The target is a helix-turn-helix transcriptional regulator from Prevotella, possibly just one of its domains.

Target sequence: MSRNENRKQIGKLLSHKREEKGITIEQLAIKTGLSETNLKRIEEGRYNIGVDMLMNIINALETKILLV

Starting antibody Fv, numbered sequentially along each chain: VH: EVQLVQSGAEVKKPGESLKISCKGSGYTTTSDQMSWVRQMPGKGLEWMGFIHSGFSIINYAPSFQGQVTISADKSISTAYLQWSSLKASDTAMYYCARYGKIGDTYTMTSWGQGTLVTVSS VL: DIQMTQSPSSLSASVGDRVTITCRASQSIFNELAWYQQKPGKAPKLLIYAASSLQSGVPSRFSGSGSGTDFTLTISSLQPEDFATYYCQQEAIAPYTFGQGTKVEIK

Co-folded model of the target and the binder:
């Protein structure tokens, strides 16, 4: 899987979880300290984030990562 | 015109508590995002954190987490910065700065005049 | 945290000089960088937002450029009122760190 495909897959999972919890882009951006533009980039797979930022978003969504 | 008016200068002793304020006017107040910035004597600017009063969200810089409390009272458009026990190293100028949203960008468009806090024996 | 490194830390210049100050981020912040001017005893004043957008009321001799990690503030012809300390700040990822500042002094 290419680096772009990896980012798109993770971004899609984050976007779906955010929408499932009824959290707006604006709310998540404020909670994580990311700009709305950066958060949109992340959800669309257009920003390469590190593990710490990924976990920041995961924690702000009050969810967790499971390896299956 | 956006205006941020901070409370007056403070002279305190180590161990004392303190709460300083930043009152805003000249904008719609229901979704206000306010930062606090420290400047120690002769030093640069340090971002301390923000409060977004509309969503009741607070974000601290790691070095200030647990060291200060940021809060707000939306009903009077006022943000606060407080210490439970001041140290001499808290001597600094403290600014509030309001975020303006320009498109999808937040930036500190307006600054308060600063509150000088002096902590000495 | 994103580290912001300004260069130089100070400079001396004459009225009319072209002044260039640089700011480097430890990781990409896209264009989410602001520049501030601070005079002694005064609050900082916003000059540039989004790396290159001039704030209302700021003279056109100020300009910003760059994206990613390397950013530049340029004063095309230094005026007496421009002797101050200049700070960059990244606004991409909290904590919204400042550079250490660049003091511009009269030669």
């Amino acid at each position: 899987m290419s680096r772009n495909e990896n980012r798109k897959q993770i971004g899609k999972l984050l976007s779906h979880k955010r929408e499932e919890k009824g959290i707006t882009i604006e709310q998540l951006a404020i909670k994580t300290g990311l700009s709305e533009t950066n958060l949109k980039r992340i959800e669309e797979g257009r920003y390469n984030i590190g593990v710490d930022m990924l976990m920041n978003i995961i924690n702000a969504l009050e969810t967790k990562i499971l390896l299956v | 015109e956006v205006q941020l008016v901070q409370s007056g200068a403070e002279v305190k002793k180590p161990g004392e508590s303190l709460k300083i304020s930043c009152k805003g006017s000249g904008y719609t107040t229901t979704s206000d995002q306010m930062s606090w910035v420290r400047q120690m004597p002769g030093k640069g600017l340090e971002w301390m954190g923000f409060i977004h009063s509309g969503f009741s969200i607070i974000n601290y810089a790691p070095s200030f987490q647990g060291q200060v409390t940021i809060s707000a009272d939306k009903s009077i458009s006022t943000a606060y910065l407080q210490w439970s026990s001041l140290k001499a190293s808290d001597t600094a100028m403290y600014y509030c700065a309001r975020y303006g949203k320009i498109g999808d960008t937040y930036t500190m468009t307006s600054w308060g005049q600063g509150t000088l806090v002096t902590v000495s024996s | 945290d994103i580290q912001m490194t300004q260069s130089p830390s100070s400079l001396s210049a004459s009225v009319g000089d072209r002044v260039t100050i640089t700011c480097r981020a430890s990781q990409s912040i896209f264009n989410e960088l602001a520049w501030y001017q601070q005079k002694p005893g005064k609050a900082p004043k916003l000059l540039i937002y989004a790396a290159s957008s001039l704030q209302s009321g700021v003279p056109s001799r100020f300009s910003g450029s760059g994206s990613g990690t390397d950013f530049t503030l340029t004063i095309s012809s230094l005026q007496p009122e421009d002797f101050a300390t200049y700070y960059c700040q990244q606004e991409a990822i909290a904590p919204y760190t400042f550079g250490q500042g660049t003091k511009v002094e009269i030669k």

All structures and binding effects here are computed, not measured.

## Design 1

The starting antibody has no reliable modelled placement, so its contacts are unknown. Should heavy I57V + Y106M, in CDR-H2 and CDR-H3, be avoided?

No, predicted binding improves, and this becomes the running best. Heavy V57 rests against target I30 and K31, while heavy M106 makes no lasting contact. Valine may suit that helix's greasy surface, though neither swap is tested alone.

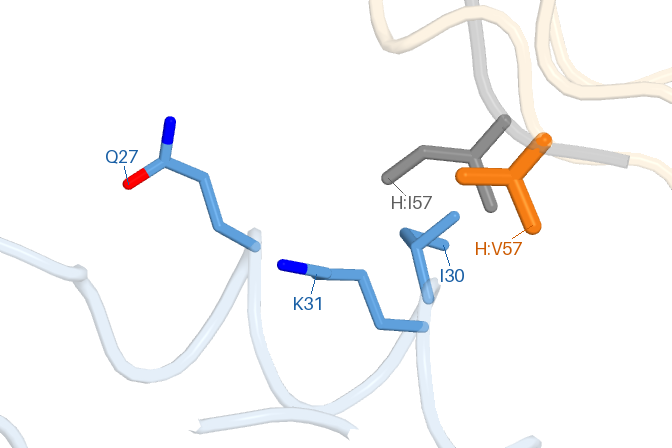
Heavy I57V near target Q27, I30 and K31, with the old side chain gray, the new orange and target residues blue. Only one of the repeated predictions is pictured each time, with dashes for its possible hydrogen bonds; the discussion ignores those that don't recur across predictions.

## Design 2

In CDR-H3, heavy K101 forms a salt bridge with target E36, and heavy D104 grazes target T37 and K40. Could you say whether heavy K101Q + D104E is favourable?

It is predicted to be very unfavourable, and both swaps are dropped. No dependable pose remains. Losing the charge pair may hurt at this stage, but so might the longer acid.

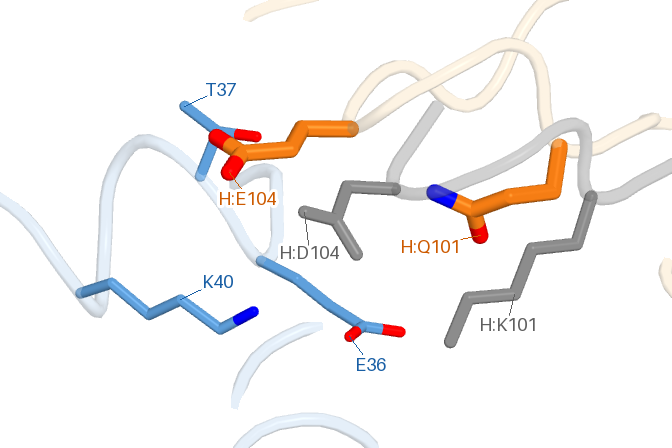
Heavy K101Q + D104E near target E36, T37 and K40.

## Design 3

Heavy Q33 (CDR-H1) brushes target I30. Light E32 (CDR-L1) hydrogen-bonds to target S35 and N38 and pairs with R41. Does heavy Q33F + light E32D raise, lower or preserve binding?

It raises predicted binding, and both swaps stay. Heavy F33 packs against target I30. Light D32 keeps its links to target R41 and S35 but trades N38 for T37. Either added hydrophobic contact or a better-fitting acid could be responsible.

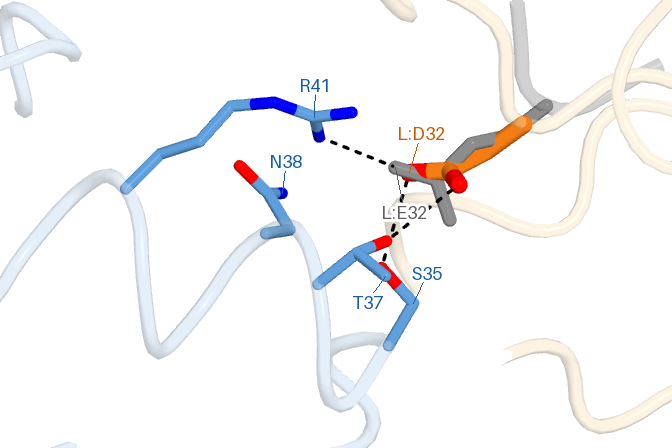
Light E32D near target S35, T37, N38 and R41.

## Design 4

Heavy S53 has no regular partner, heavy F55 (CDR-H2) covers target E26, Q27 and I30, and heavy K101 pairs with target E36. Light A92 (CDR-L3) bonds backbone to backbone with target S35. Where does heavy S53A + F55L + K101S + light A92I land relative to the running best?

Far below it in the predictions, so it is discarded. The model finds no convincing placement. The lost salt bridge is again a suspect, among four simultaneous swaps.

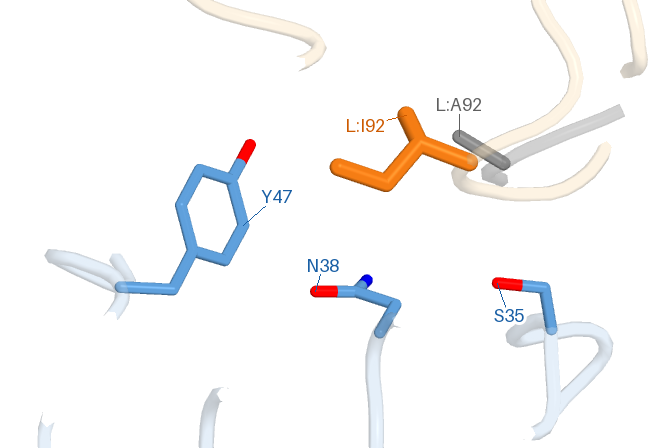
Light A92I near target S35, N38 and Y47.

## Design 5

Light N31 hydrogen-bonds to target R41, light A92 holds the backbone of target S35, and light I93 lies against target L34 and M53. Does light N31D + A92I + I93Q make a better or worse binder?

A much worse one, as modelled, and it is set aside. Light D31 forms a salt bridge with target R41, and light I92 adds packing on target N38 and Y47. Light Q93 only skims the target, while light Q27 bonds to target Y47. These mixed changes do not explain so large a fall.

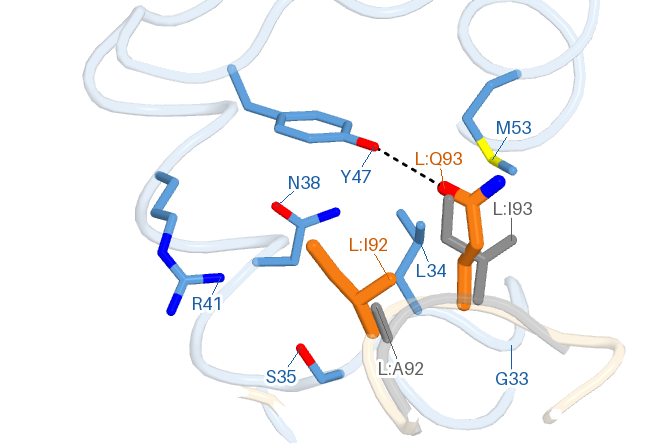
Light A92I + I93Q near target G33, L34, S35, N38, R41, Y47 and M53.

## Design 6

Heavy F55 still covers target E26, Q27 and I30, and light A92 still bonds to target S35. Should heavy F55L + light A92I be avoided?

Not necessarily: the pair is predicted to be neutral, and the running best stands. Heavy L55 gives up target E26, which heavy K101 picks up. Light I92 keeps the backbone bond and meets target N38. Design 4's failure therefore probably involves heavy S53A or K101S.

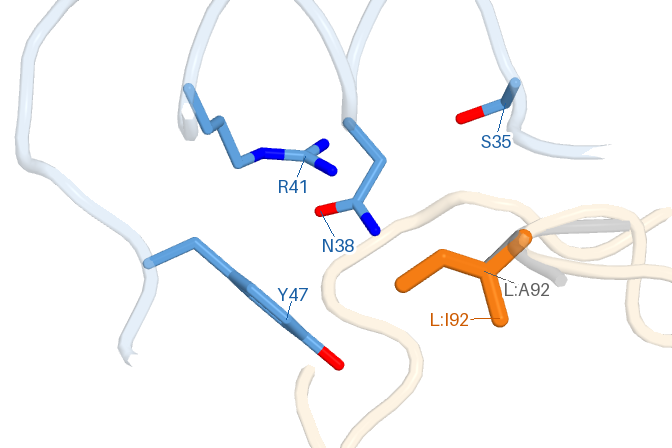
Light A92I near target S35, N38, R41 and Y47.

## Design 7

Heavy D104 grazes target T37 and K40. Light Y96 (CDR-L3) rests on target G33 and hydrogen-bonds to its backbone. Is heavy D104G + light Y96M a favourable change?

No, predicted binding falls sharply, and neither swap is kept. The pose becomes uncertain. Methionine cannot replace tyrosine's hydroxyl, a plausible cost when nothing compensates.

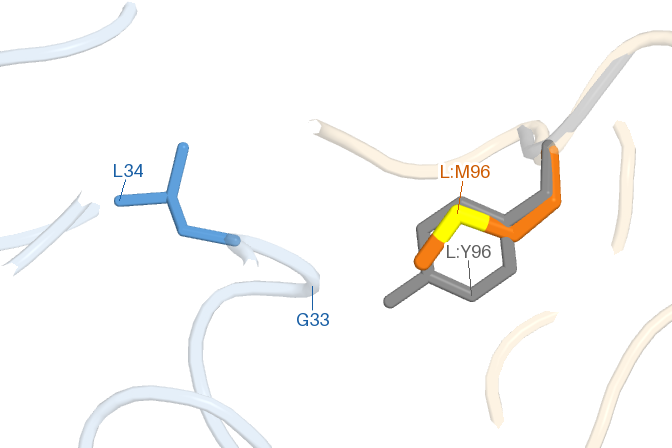
Light Y96M laid onto the earlier design's pose, near target G33 and L34.

## Design 8

Heavy M106 now brushes target E26 and E36, while light A92 and Y96 bond to target S35 and G33 respectively. Does heavy M106R + light A92M + Y96S raise, lower or preserve binding?

It roughly preserves predicted binding, leaving the running best unchanged. Heavy R106 bridges both target glutamates, and light M92 adds packing on target N38 and Y47. Light S96 loses contact, and light I93 leaves target M53. Gains and losses may cancel.

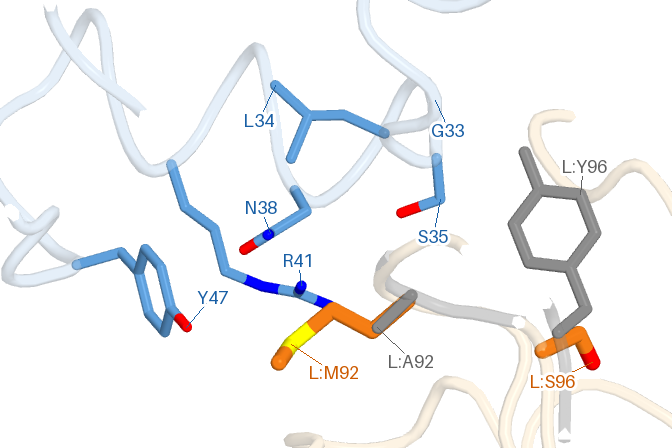
Light A92M + Y96S near target G33, L34, S35, N38, R41 and Y47.

## Design 9

Heavy F55 covers target E26, Q27 and I30, heavy G103 has no partner, and heavy D104 grazes target T37 and K40. Light I93 lies against target L34 and M53. Where does heavy F55L + G103K + D104G + light I93Q land?

Above the running best in the predictions, so all four carry forward. Heavy L55 retains target Q27 and I30, and heavy K101 gains target E26. Heavy K103 stays unengaged, heavy G104 brushes target E36, light Q93 touches only lightly, and light D32 loses target T37. Removing an acid near target E36 may ease repulsion.

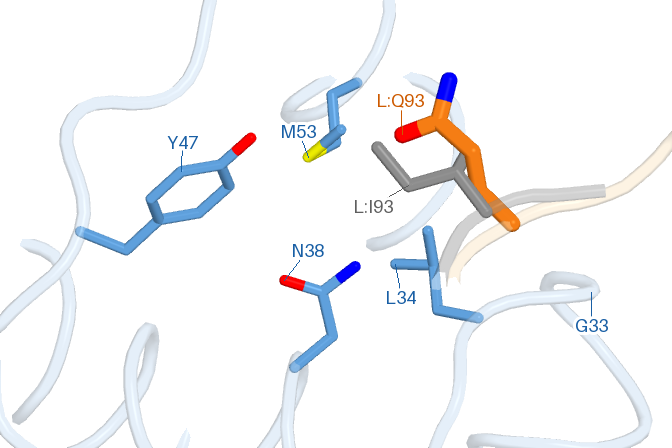
Light I93Q near target G33, L34, N38, Y47 and M53.

## Design 10

Heavy S56 and T105 make no lasting contact, while light A92's backbone bonds to target S35 and N38. Does heavy S56D + T105L + light A92I make a better or worse binder?

Neither: predicted binding stays comparable, and the swaps are not adopted. Heavy D56 remains unengaged, heavy L105 grazes target T37, and light I92 packs against target N38 and Y47. Heavy G104 gains backbone bonds to target T37, but losses, including heavy F50 with target I30 and heavy K101 with target E36, may offset this.

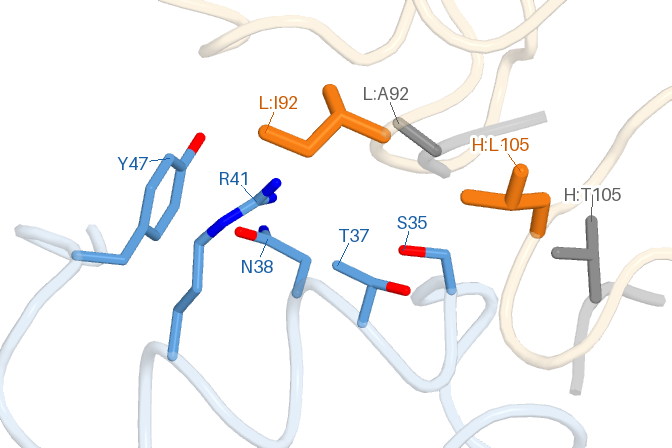
Heavy T105L + light A92I near target S35, T37, N38, R41 and Y47.

## Design 11

Heavy F33 packs against target I30, heavy Y99 has no steady partner, and light E91 brushes target S35. Should heavy F33P + Y99A + light E91L be avoided?

No, predicted binding rises, giving a new running best. Heavy P33 and A99 make no lasting contact, and light L91 still only brushes target S35. Heavy G104 now bonds to the backbone of target E36, which heavy K101 releases. Removing two bulky rings may let CDR-H3 settle differently.

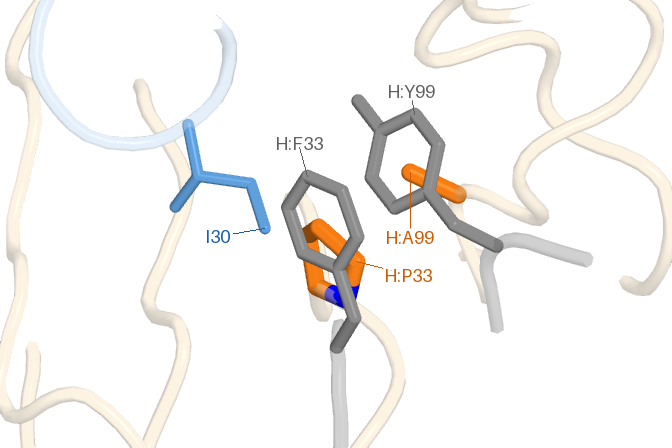
Heavy F33P + Y99A near target I30.

## Design 12

Light Q93 skims target G33, L34, N38, Y47 and M53. Light A94 nestles against target G33, their backbones hydrogen-bonded. Is light Q93I + A94V favourable?

No, it is predicted to be much worse and is dropped. Light I93 regains packing on target L34 and M53, and light V94 keeps alanine's contacts. Contacts do not explain the result, though adjacent branched side chains might strain the loop.

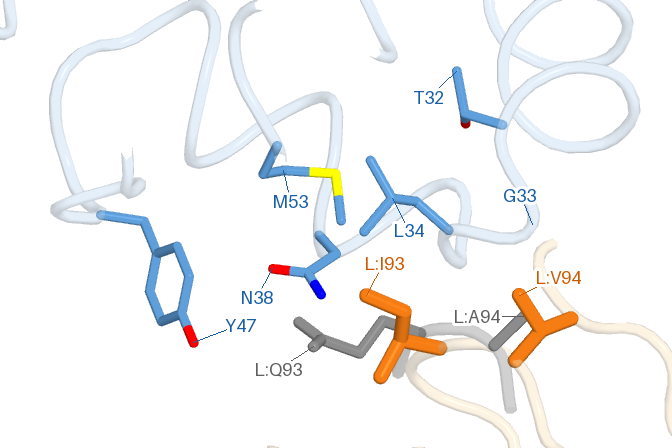
Light Q93I + A94V near target T32, G33, L34, N38, Y47 and M53.

## Design 13

Heavy K101 pairs with target E26, and heavy G104 bonds to the backbone of target E36. Light F30 (CDR-L1) covers target T37, N38, R41 and Y47, and light Y96 holds target G33. Does heavy K101R + G104Y + light F30Y + Y96S raise, lower or preserve binding?

It lowers predicted binding steeply, so the running best stays. Heavy R101 pairs with target E36, but heavy Y104 loses the backbone bond. Light Y30 retains only target R41, light S96 disengages, and light Q27 loses target Y47. Together these losses probably outweigh the new charge pair.

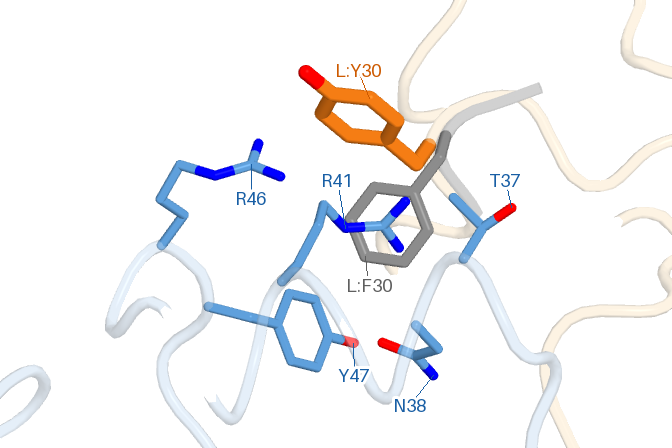
Light F30Y near target T37, N38, R41, R46 and Y47.

## Design 14

Heavy K101 pairs with target E26, heavy T105 brushes target S35, light N31 is unengaged, and light A92's backbone bonds to target S35 and N38. Where does heavy K101S + T105L + light N31D + A92I land?

Above the running best, by prediction, and it takes over. Heavy S101 hydrogen-bonds to target E36, heavy L105 grazes target S35 and T37, and heavy M106 meets target A29. Light I92 packs against target N38. Light D31 and D32 both pair with target R41, a plausible source of the gain. This antibody contains all of design 5's swaps, so their effect appears to depend on the surrounding residues.

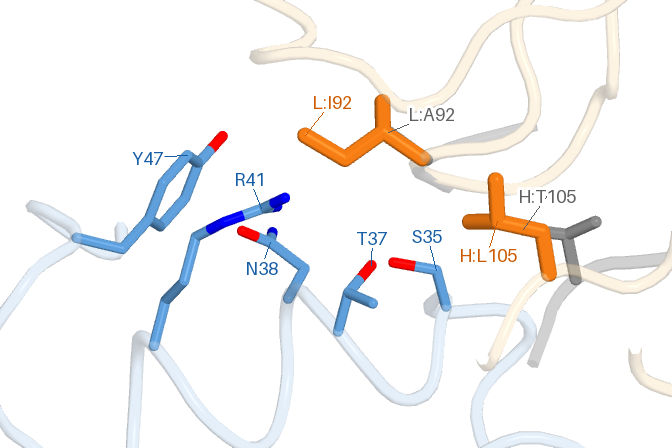
Heavy T105L + light A92I near target S35, T37, N38, R41 and Y47.

## Design 15

Heavy N59 brushes target T32 and G33, and heavy G104 bonds to target E36. Light F30 rests on target R41 and Y47, while light D32 engages target S35, T37 and R41. Does heavy N59R + G104L + light F30I + D32E make a better or worse binder?

A far worse one in the model, and it is discarded. No trustworthy pose remains. As in design 13, replacing heavy G104 and light F30 may disturb a close fit, though neither swap is isolated.

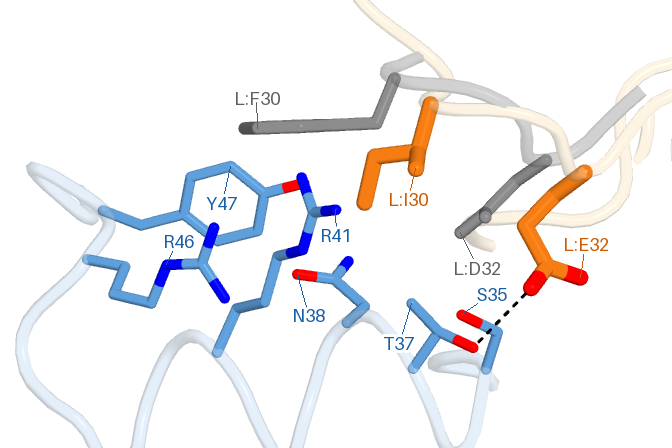
Light F30I + D32E near target S35, T37, N38, R41, R46 and Y47.

## What the predictions favor

Design 14 is the best overall, with a confidently modelled interface and far better predicted binding than the start.

Final sequences: VH: EVQLVQSGAEVKKPGESLKISCKGSGYTTTSDPMSWVRQMPGKGLEWMGFIHSGLSVINYAPSFQGQVTISADKSISTAYLQWSSLKASDTAMYYCARAGSIKGLMTMTSWGQGTLVTVSS VL: DIQMTQSPSSLSASVGDRVTITCRASQSIFDDLAWYQQKPGKAPKLLIYAASSLQSGVPSRFSGSGSGTDFTLTISSLQPEDFATYYCQQLIQAPYTFGQGTKVEIK

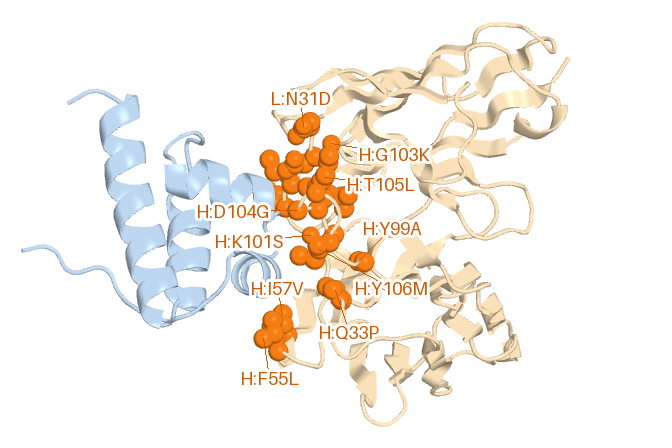
The final complex, with the target pale blue, the binder pale orange and side chains that differ from the start as orange spheres.

The predictions favor hydrophobic and aromatic side chains around target I30, supplied by heavy F50, H52, L55, V57 and M106. At target R41, they favor short acids at light 31 and 32, with light F30 lying against target R41 and Y47.

Between these patches, hydrogen bonds carry the interface. Light I92 and A94 bond to the backbone of target S35 and G33, and light Y96 also holds target G33. Heavy G104's backbone and the small, polar heavy S101 engage target E36.

The predictions argue against bulk at heavy 104, replacing light F30, branched residues at both light 93 and 94, and losing light Y96 without compensation. Heavy D32 remains near the like-charged target E26, an untested possible weakness. Every swap is tested in combination, so these preferences are inferences that may shift with context.